Side-chain swaps in a nanobody against a Myb/SANT-like protein

The target is a Myb/SANT-like domain-containing protein from Rosoideae incertae sedis.

Target sequence: MLLSLTFSLFVLVIMEARKRIDKKQKGLTQGDDGGKYLQWNLEMDRSLADILRSEIKSGRKSDGGWKTTAFTSAALKMSAKYNIIVLKDNVKNHLKGWKKTYTAVADI

Starting nanobody, numbered sequentially along the chain: QVQLQESGGGLVQPGGSLRLSCAASGRISSDGYDSWFRQAPGKEREFVATASRSEPLAFYADSVQGRFTVSRDNAKNTVYLQMNSLKPEDTAVYYCAIKQRGRRGTNKQYWGQGTQVTVSS

Computed backbone of the complex, before any changes:
């Protein structure tokens, strides 16, 4: 469908930009309450993109944007795949970062 | 802090059913996840199931899809794993895990001690 194709093109732009943008990654930092801050890498980005394509095929994205359940579904699957803690807001916020990256690349 | 106590494990014949319980004490966020993992002797701990606390959404390992169901009783602060059509391959120690956001945007996970499930003819 057009939504799936559009998303695939968006992801191609993001993955190329992520390869060129050398991330100034601080190591994983532990919070005062014994929790951990999530750090994304390129392999996790690819996995998230694959999961989100399947969410489109499941109808969790429309012309109006992502359904909230898509972020939850992706978080559950990412958490299971990597045996780490990925929450709904981690996915949502990471996609905001992708959108910012895409916009910056498109304006150049 | 969150403490988790599993119960309901035991010995069952193939084709049988068990319901595992995971009682939680402490502060449980409404927007986290309830998960089950298992570990057979000599193998790595593997994912079984996870469910959102706030949305009717769950994800299951392929090996248990259609046979296992995660549910939650909010009044008792207890997570359940209903296991049907049990197979010898389901024999393992089952662990409950709770995932939620910490106070400063961190992610926190808590584990129970495990309960033994043995499926044997």
């Amino acid at each position: 469908m057009l939504l799936s194709l559009t998303f695939s093109l968006f992801v191609l732009v993001i993955m190329e930009a992520r390869k060129r943008i050398d991330k100034k990654q601080k190591g994983l930092t532990q919070g005062d309450d014994g929790g951990k801050y999530l750090q994304w890498n390129l392999e996790m980005d690819r996995s998230l993109a694959d999961i989100l394509r399947s969410e489109i095929k499941s109808g969790r994205k429309s012309d109006g944007g992502w359904k909230t359940t898509a972020f939850t579904s992706a978080a559950l699957k990412m958490s299971a795949k990597y045996n780490i803690i990925v929450l709904k807001d981690n996915v949502k916020n990471h996609l905001k970062g992708w959108k910012k990256t895409y916009t910056a690349v498109a304006d150049i | 802090q969150v403490q988790l106590q599993e119960s309901g494990g035991g010995l069952v014949q193939p084709g049988g059913s068990l319901r595992l319980s995971c009682a939680a004490s402490g502060r449980i966020s409404s927007d986290g996840y309830d998960s089950w993992f298992r570990q057979a002797p000599g193998k790595e701990r593997e994912f079984v199931a996870t469910a959102s606390r706030s949305e009717p959404l769950a994800f299951y390992a392929d090996s248990v899809q259609g046979r296992f169901t995660v549910s939650r009783d909010n009044a008792k602060n207890t997570v359940y794993l209903q296991m049907n059509s049990l197979k010898p391959e389901d024999t393992a120690v089952y662990y409950c895990a709770i995932k939620q956001r910490g106070r400063r945007g961190t992610n926190k996970q808590y584990w129970g001690q495990g309960t033994q499930v043995t499926v044997s003819s």

All structures and binding effects here are computed by a model rather than measured.

Problem: The starting nanobody is the current lead. In its CDR2 loop, Glu55 hydrogen-bonds to target Thr72 and Leu57 rests against target Thr69 and Thr72; in CDR3, Arg104 forms a salt bridge with target Asp32. Is combining Glu55Leu, Leu57Ile and Arg104Pro a good or bad idea for predicted binding?

Solution: Bad idea; predicted binding drops sharply. The model cannot place this variant reliably. Leucine and proline cannot reproduce the old polar bonds, but no single swap can be blamed.

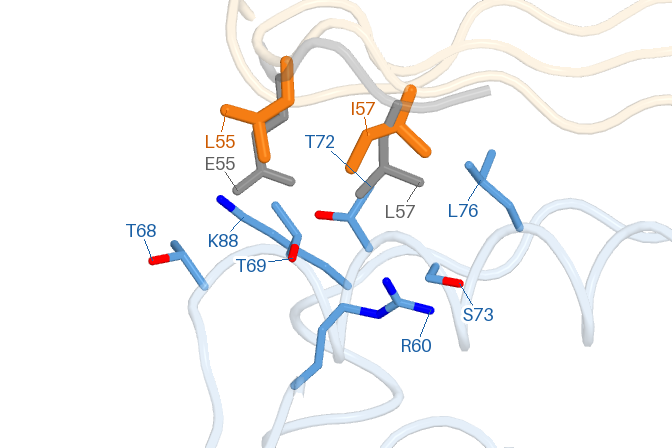
Leu57Ile and Glu55Leu near target Thr69 and Thr72, with old side chains gray, new ones orange and target residues blue. Dashes in these pictures mark polar contacts in a single prediction; a bond that most other predictions lack is treated as absent in the text.

Problem: Binder Leu57 lies against Thr69 and Thr72 on a target helix. Does Leu57Trp alone cost any predicted binding?

Solution: Yes, a great deal is predicted to be lost. No dependable pose emerges. Tryptophan's broad, rigid rings may fit poorly where leucine sits.

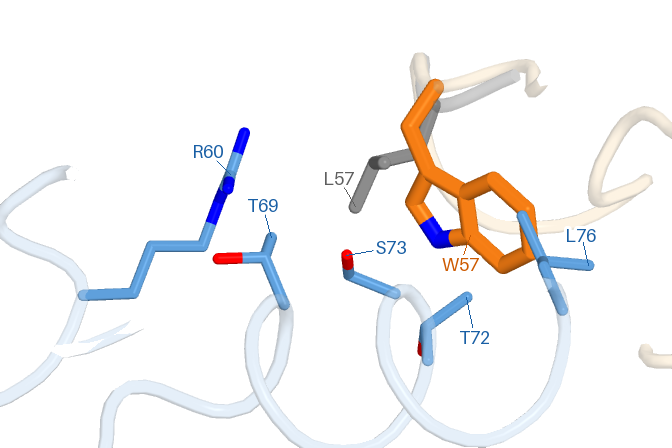
Leu57Trp laid onto the earlier design's pose, near target Thr69, Thr72 and Leu76.

Problem: Binder Glu55 bonds to target Thr72, while in CDR3 Lys99 leans on target Ile85 and Gln100 grazes target Leu87. Glu55Ser, Lys99Val and Gln100Val together: gain, loss or wash?

Solution: A large predicted loss, with the docking left uncertain. Shorter side chains may fail to reach the old partners, though their separate effects are unknown.

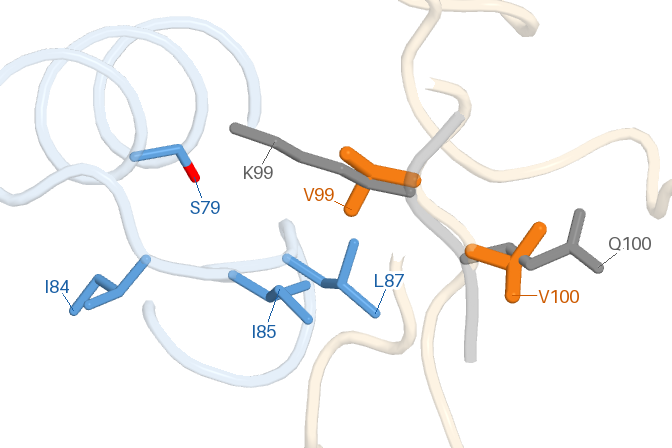
Lys99Val and Gln100Val laid onto the earlier design's pose, near target Ile85 and Leu87.

Problem: In CDR3, Asn107 touches target Ile85 and Leu87 and hydrogen-bonds to target Asn90 and the backbones of Ile85 and Lys36. Would Asn107Ser help or hurt the modelled interaction?

Solution: Neither, really, so the current lead stays. Ser107 keeps only the backbone-to-backbone bond with Lys36. Meanwhile binder Tyr33 and Ser35 meet target Ile85, and binder Phe37 meets target Asn83, which may offset the losses.

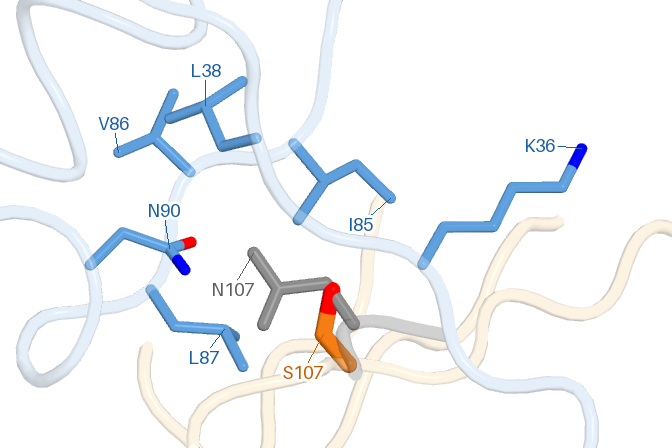
Asn107Ser with target Lys36, Ile85, Leu87 and Asn90.

Problem: In CDR2, Ser52 skims target Thr72 and Leu76, and Leu57 contacts target Thr69 and Thr72. In CDR3, Lys108 touches target Asp33 and bonds to its backbone. Are Ser52Arg, Leu57Val and Lys108Met together a good or bad idea?

Solution: Bad idea; computed binding falls steeply and the pose is unreliable. Added bulk at 52, shorter reach at 57 or the lost amine at 108 could each contribute.

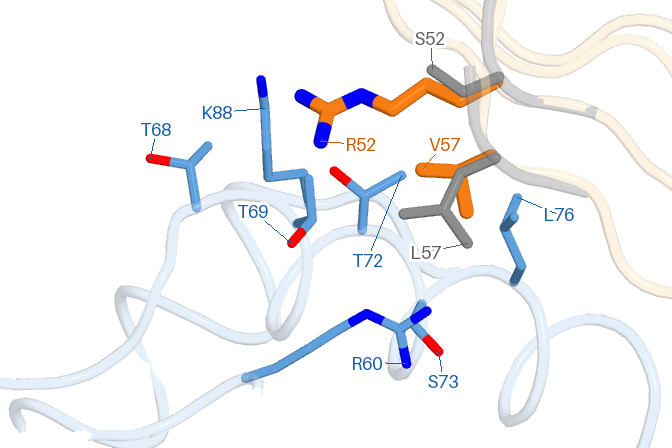
Leu57Val and Ser52Arg laid onto the earlier design's pose, near target Thr69, Thr72 and Leu76.

Problem: Gly102 in CDR3 only brushes target Asp33. Does Gly102Leu cost anything?

Solution: No cost; predicted binding holds, and the swap is not kept. Leu102 finds no consistent partner, so it probably adds little. The pose shifts: binder Tyr33 and Ser35 reach target Ile85 as Asn107 leaves it, and binder Phe37 reaches target Asn83.

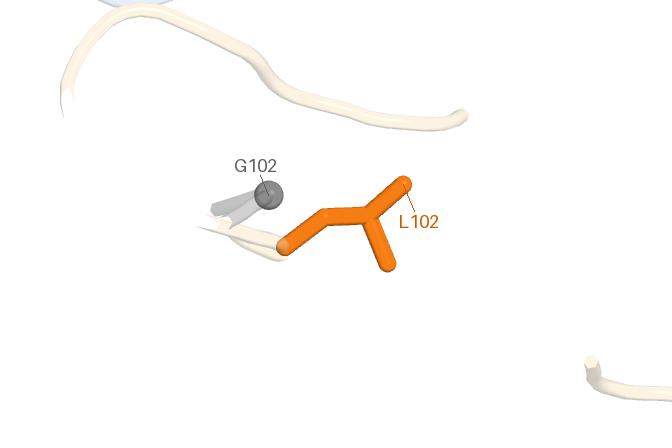
Gly102Leu with the old binder laid onto the new pose, and no target residue close enough to draw.

Problem: Binder Ser52 makes glancing contact with target Thr72 and Leu76. Quick check on Ser52Glu: gain, loss or wash?

Solution: A predicted loss, without a trustworthy pose. A longer, charged side chain may be hard to accommodate so near the helix.

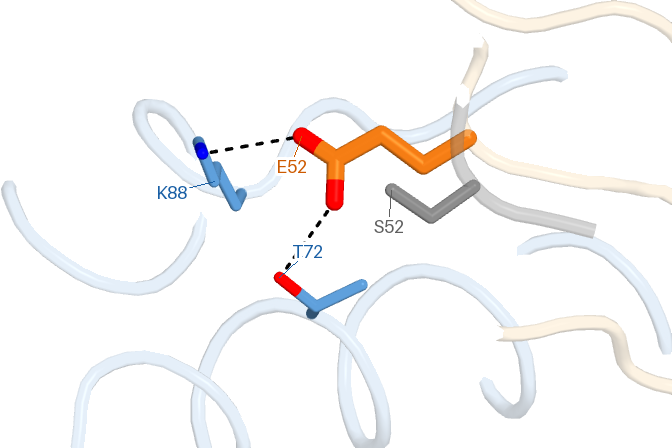
Ser52Glu with target Thr72 and Lys88.

Problem: Binder Glu55 both touches and hydrogen-bonds to target Thr72. Would Glu55Trp help or hurt?

Solution: Hurt, and heavily, in the prediction. The variant has no settled placement. Tryptophan adds bulk and cannot accept a hydrogen bond as a carboxylate does, and either could matter.

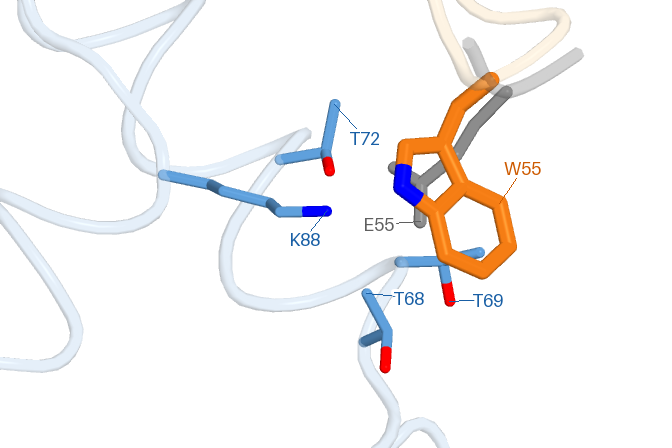
Glu55Trp with target Thr69, Thr72 and Lys88.

Problem: Methionine is flexible and similar in length to glutamate. With binder Glu55 bonded to target Thr72, is Glu55Met a good or bad idea?

Solution: Bad idea; expected binding drops, though less than with tryptophan. The pose is again uncertain. Since similar length is not enough, glutamate's polar tip probably matters.

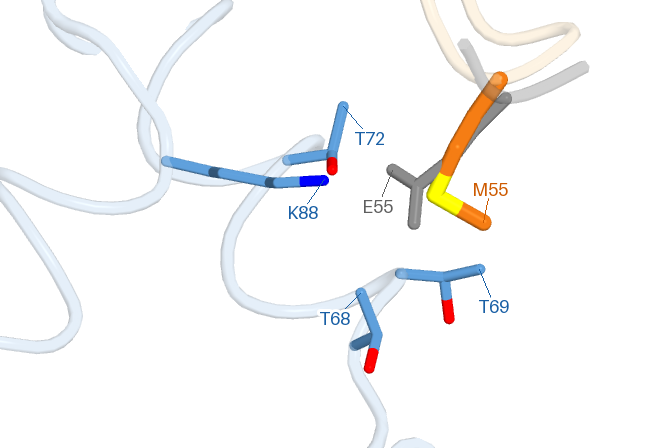
Glu55Met with target Thr69, Thr72 and Lys88.

Problem: Binder Ser52 lies just within reach of target Thr72 and Leu76. Does Ser52Arg by itself cost anything?

Solution: Yes, predicted binding falls a long way, and no convincing complex forms in the model. Long side chains of both charges fare poorly here, suggesting limited room. This swap could alone account for the loss in the earlier combination containing it.

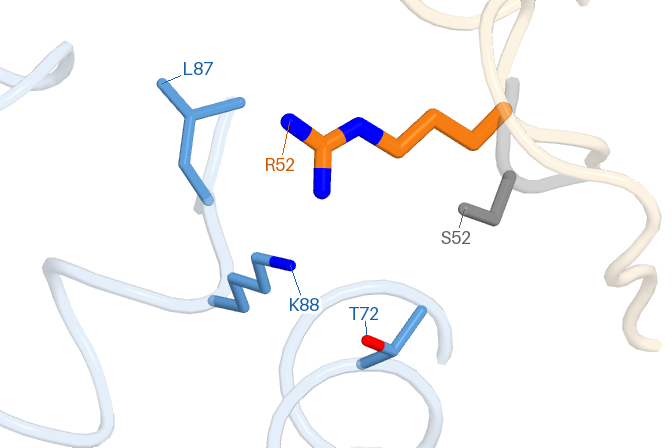
Ser52Arg with target Thr72, Leu87 and Lys88.

Problem: Binder Leu57 nestles against target Thr69 and Thr72. Leu57Tyr: gain, loss or wash?

Solution: A computed loss, milder than with tryptophan. The placement remains doubtful, but both results suggest that leucine's compact, flexible shape suits this spot better than a large ring.

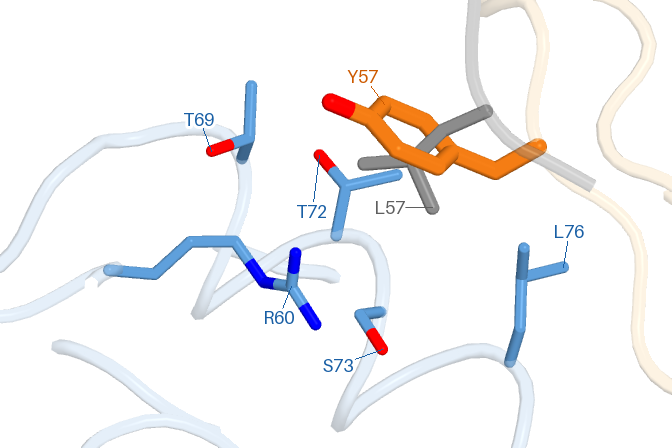
Leu57Tyr with target Thr69, Thr72 and Leu76.

Problem: In CDR1, Tyr33 contacts target Ala75, Leu76 and Leu87 and hydrogen-bonds to the backbone of target Lys88. Would Tyr33Leu help or hurt?

Solution: Help; predicted affinity rises, and this variant becomes the current lead. Leu33 gives up Ala75 and the hydrogen bond, keeps Leu76 and Leu87, and adds Ile85. A smaller side chain may let the binder settle more comfortably against this hydrophobic patch.

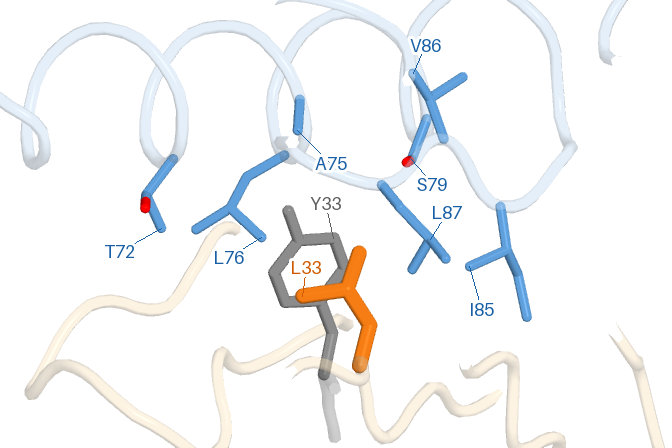
Tyr33Leu with target Ala75, Leu76, Ile85 and Leu87.

Problem: In the current lead, CDR1 Asp31 sits near the like-charged target Asp89, Leu57 meets target Thr69 and Thr72, and CDR3 Arg101 grazes target Leu87 and Asp89. Is combining Asp31Tyr, Leu57Thr and Arg101Ile a good or bad idea?

Solution: Bad idea; predicted binding drops sharply, leaving no credible pose. Any relief of repulsion may be outweighed by losing leucine's contacts or arginine's positive charge, but the swaps cannot be separated.

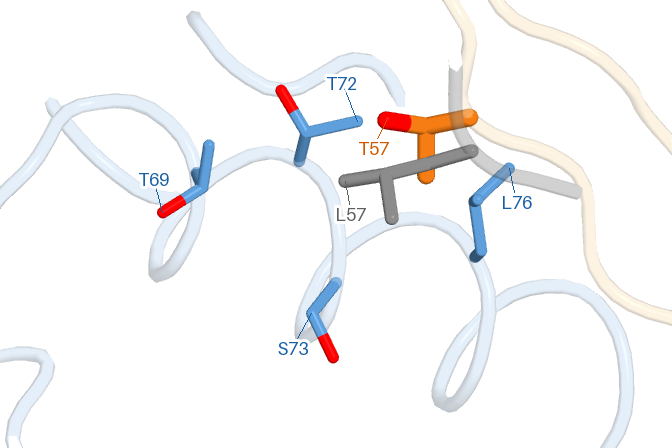
Leu57Thr with target Thr69, Thr72 and Leu76.

Problem: Ala97, at the base of CDR3, lightly touches target Ile85. Does Ala97Phe cost anything?

Solution: Yes, the predicted loss is large and the docking unresolved. A phenyl ring may crowd Ile85 or the binder's own neighbouring side chains.

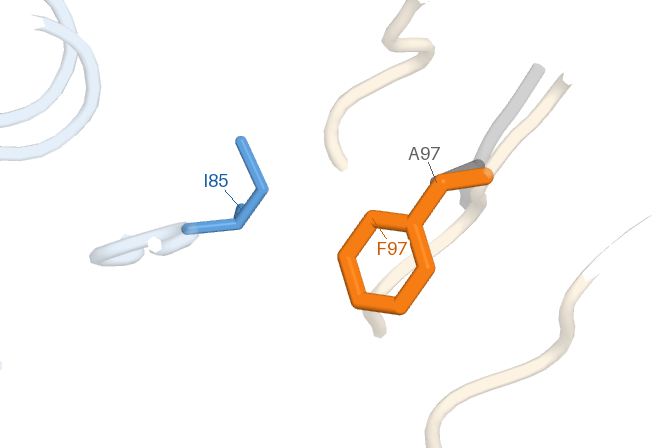
Ala97Phe with target Ile85.

Problem: CDR1 Ser35 contacts target Ile85. In CDR2, Ser52 skims target Thr72 and Leu76, and Ala58 grazes Leu76. Ser35Thr, Ser52His and Ala58Thr together: gain, loss or wash?

Solution: A predicted gain, so all three join Leu33 in the current lead. Thr35 stays against Ile85, His52 presses on Thr72, Thr58 still only grazes Leu76, and framework Phe47 gains target Ser79. Threonine's extra methyl may suit Ile85, but this variant cannot assign credit.

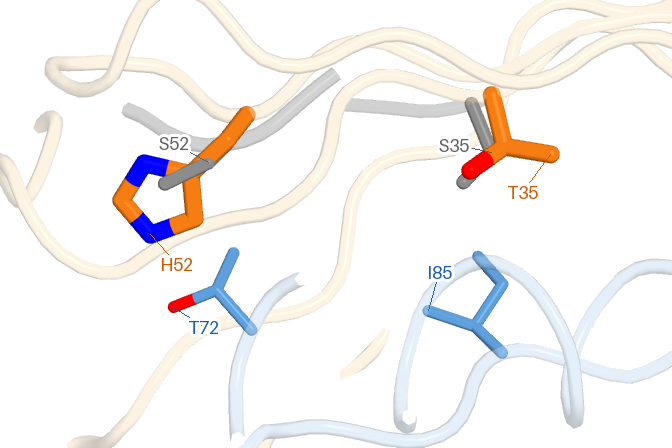
Ser52His and Ser35Thr with target Thr72 and Ile85.

Problem: Thr106 in CDR3 makes faint contact with target Gly35. Would Thr106His help or hurt?

Solution: Neither, really; modelled binding holds and the current lead is unchanged. His106 rests against target Lys36, a loop contact that appears to add little.

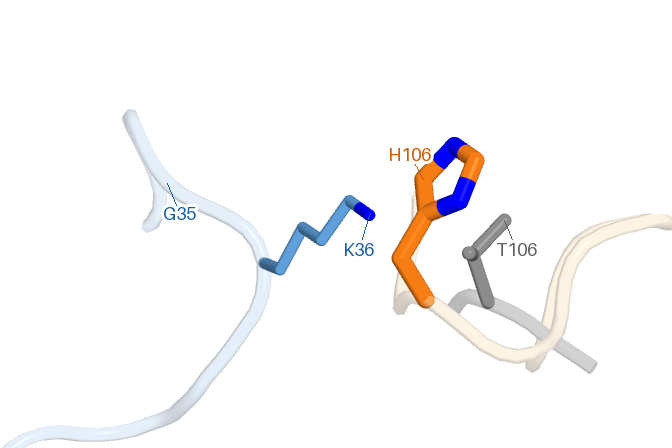
Thr106His with target Gly35 and Lys36.

Problem: Binder His52 sits against target Thr72. Is His52Ser, which restores the original residue, a good or bad idea?

Solution: Good idea; predicted affinity rises, making this the current lead. Ser52 only brushes Thr72, while binder Ser54 gains a hydrogen bond to target Lys88. Histidine seems tolerable, but a small residue may let CDR2 sit better. The earlier gain therefore traces to Ser35Thr, Ala58Thr or both.

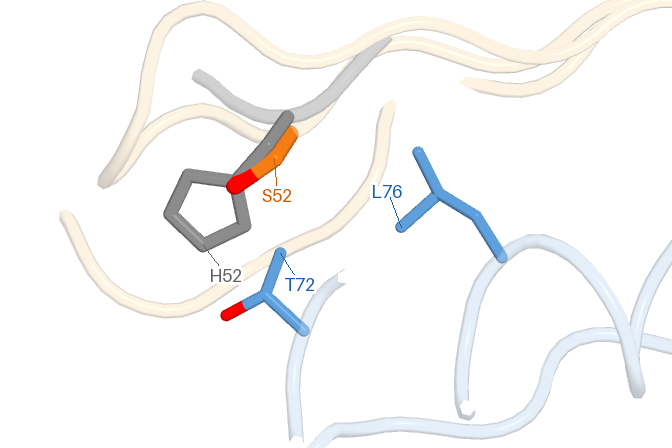
His52Ser with target Thr72 and Leu76.

Problem: Binder Leu33 contacts target Leu76, Ile85 and Leu87. Does Leu33Asn cost anything?

Solution: No cost; predicted binding holds, and leucine stays. Asn33 keeps Leu87 and trades the other contacts for a hydrogen bond to the backbone of target Val86. Asparagine is about leucine's size, so the advantage over tyrosine may owe more to size than to hydrophobicity.

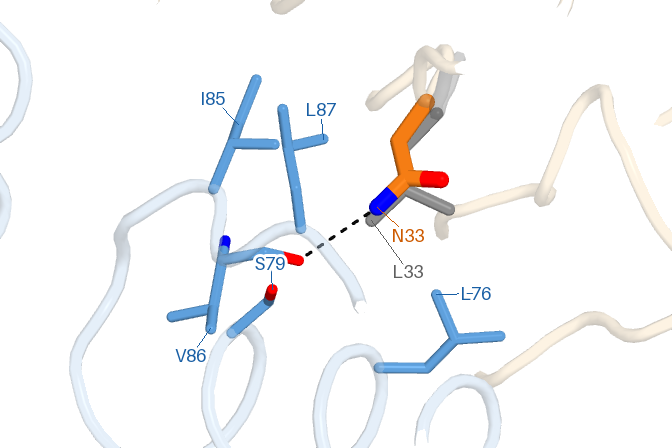
Leu33Asn with target Leu76, Ile85, Val86 and Leu87.

The best design overall carries Tyr33Leu, Ser35Thr and Ala58Thr. It is predicted to bind far better than the start, with a confidently modelled interface.

Final sequence: QVQLQESGGGLVQPGGSLRLSCAASGRISSDGLDTWFRQAPGKEREFVATASRSEPLTFYADSVQGRFTVSRDNAKNTVYLQMNSLKPEDTAVYYCAIKQRGRRGTNKQYWGQGTQVTVSS

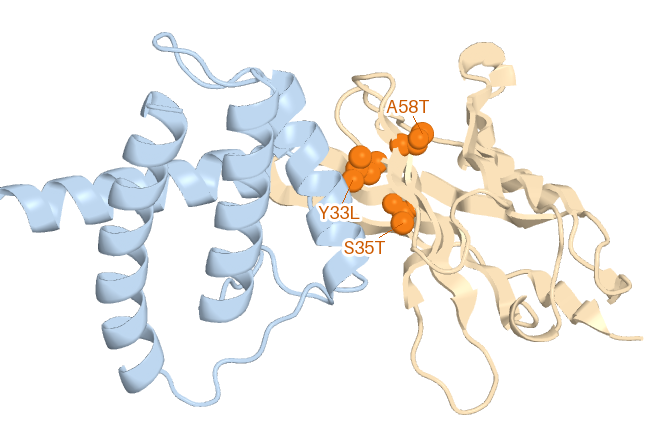
The final complex, with the target pale blue, the binder pale orange and side chains that differ from the start as orange spheres.

The predictions favor a binder that covers the target's Leu76, Ile85 and Leu87 patch with modestly sized side chains. Binder position 33 does well with leucine or asparagine, and Thr35 meets Ile85, although its benefit is only seen together with Thr58. Framework Phe37 covers target Asn83 to Ile85, while Phe47, Thr50 and Phe59 lie along the helix from Leu76 to Ala80. From CDR3, Lys99 and Gln109 also touch Ile85, and Arg101 forms a salt bridge with target Asp89.

Around target Thr69 and Thr72, the predictions favor a small serine at binder position 52, hydrogen-bonding glutamate at 55 and leucine at 57, with Ser54 bonding to target Lys88. They disfavor long charged residues at 52, methionine or tryptophan at 55, large rings at 57 and phenylalanine at 97. Binder positions 102, 106 and 107 tolerate the swaps tried, with no predicted gain.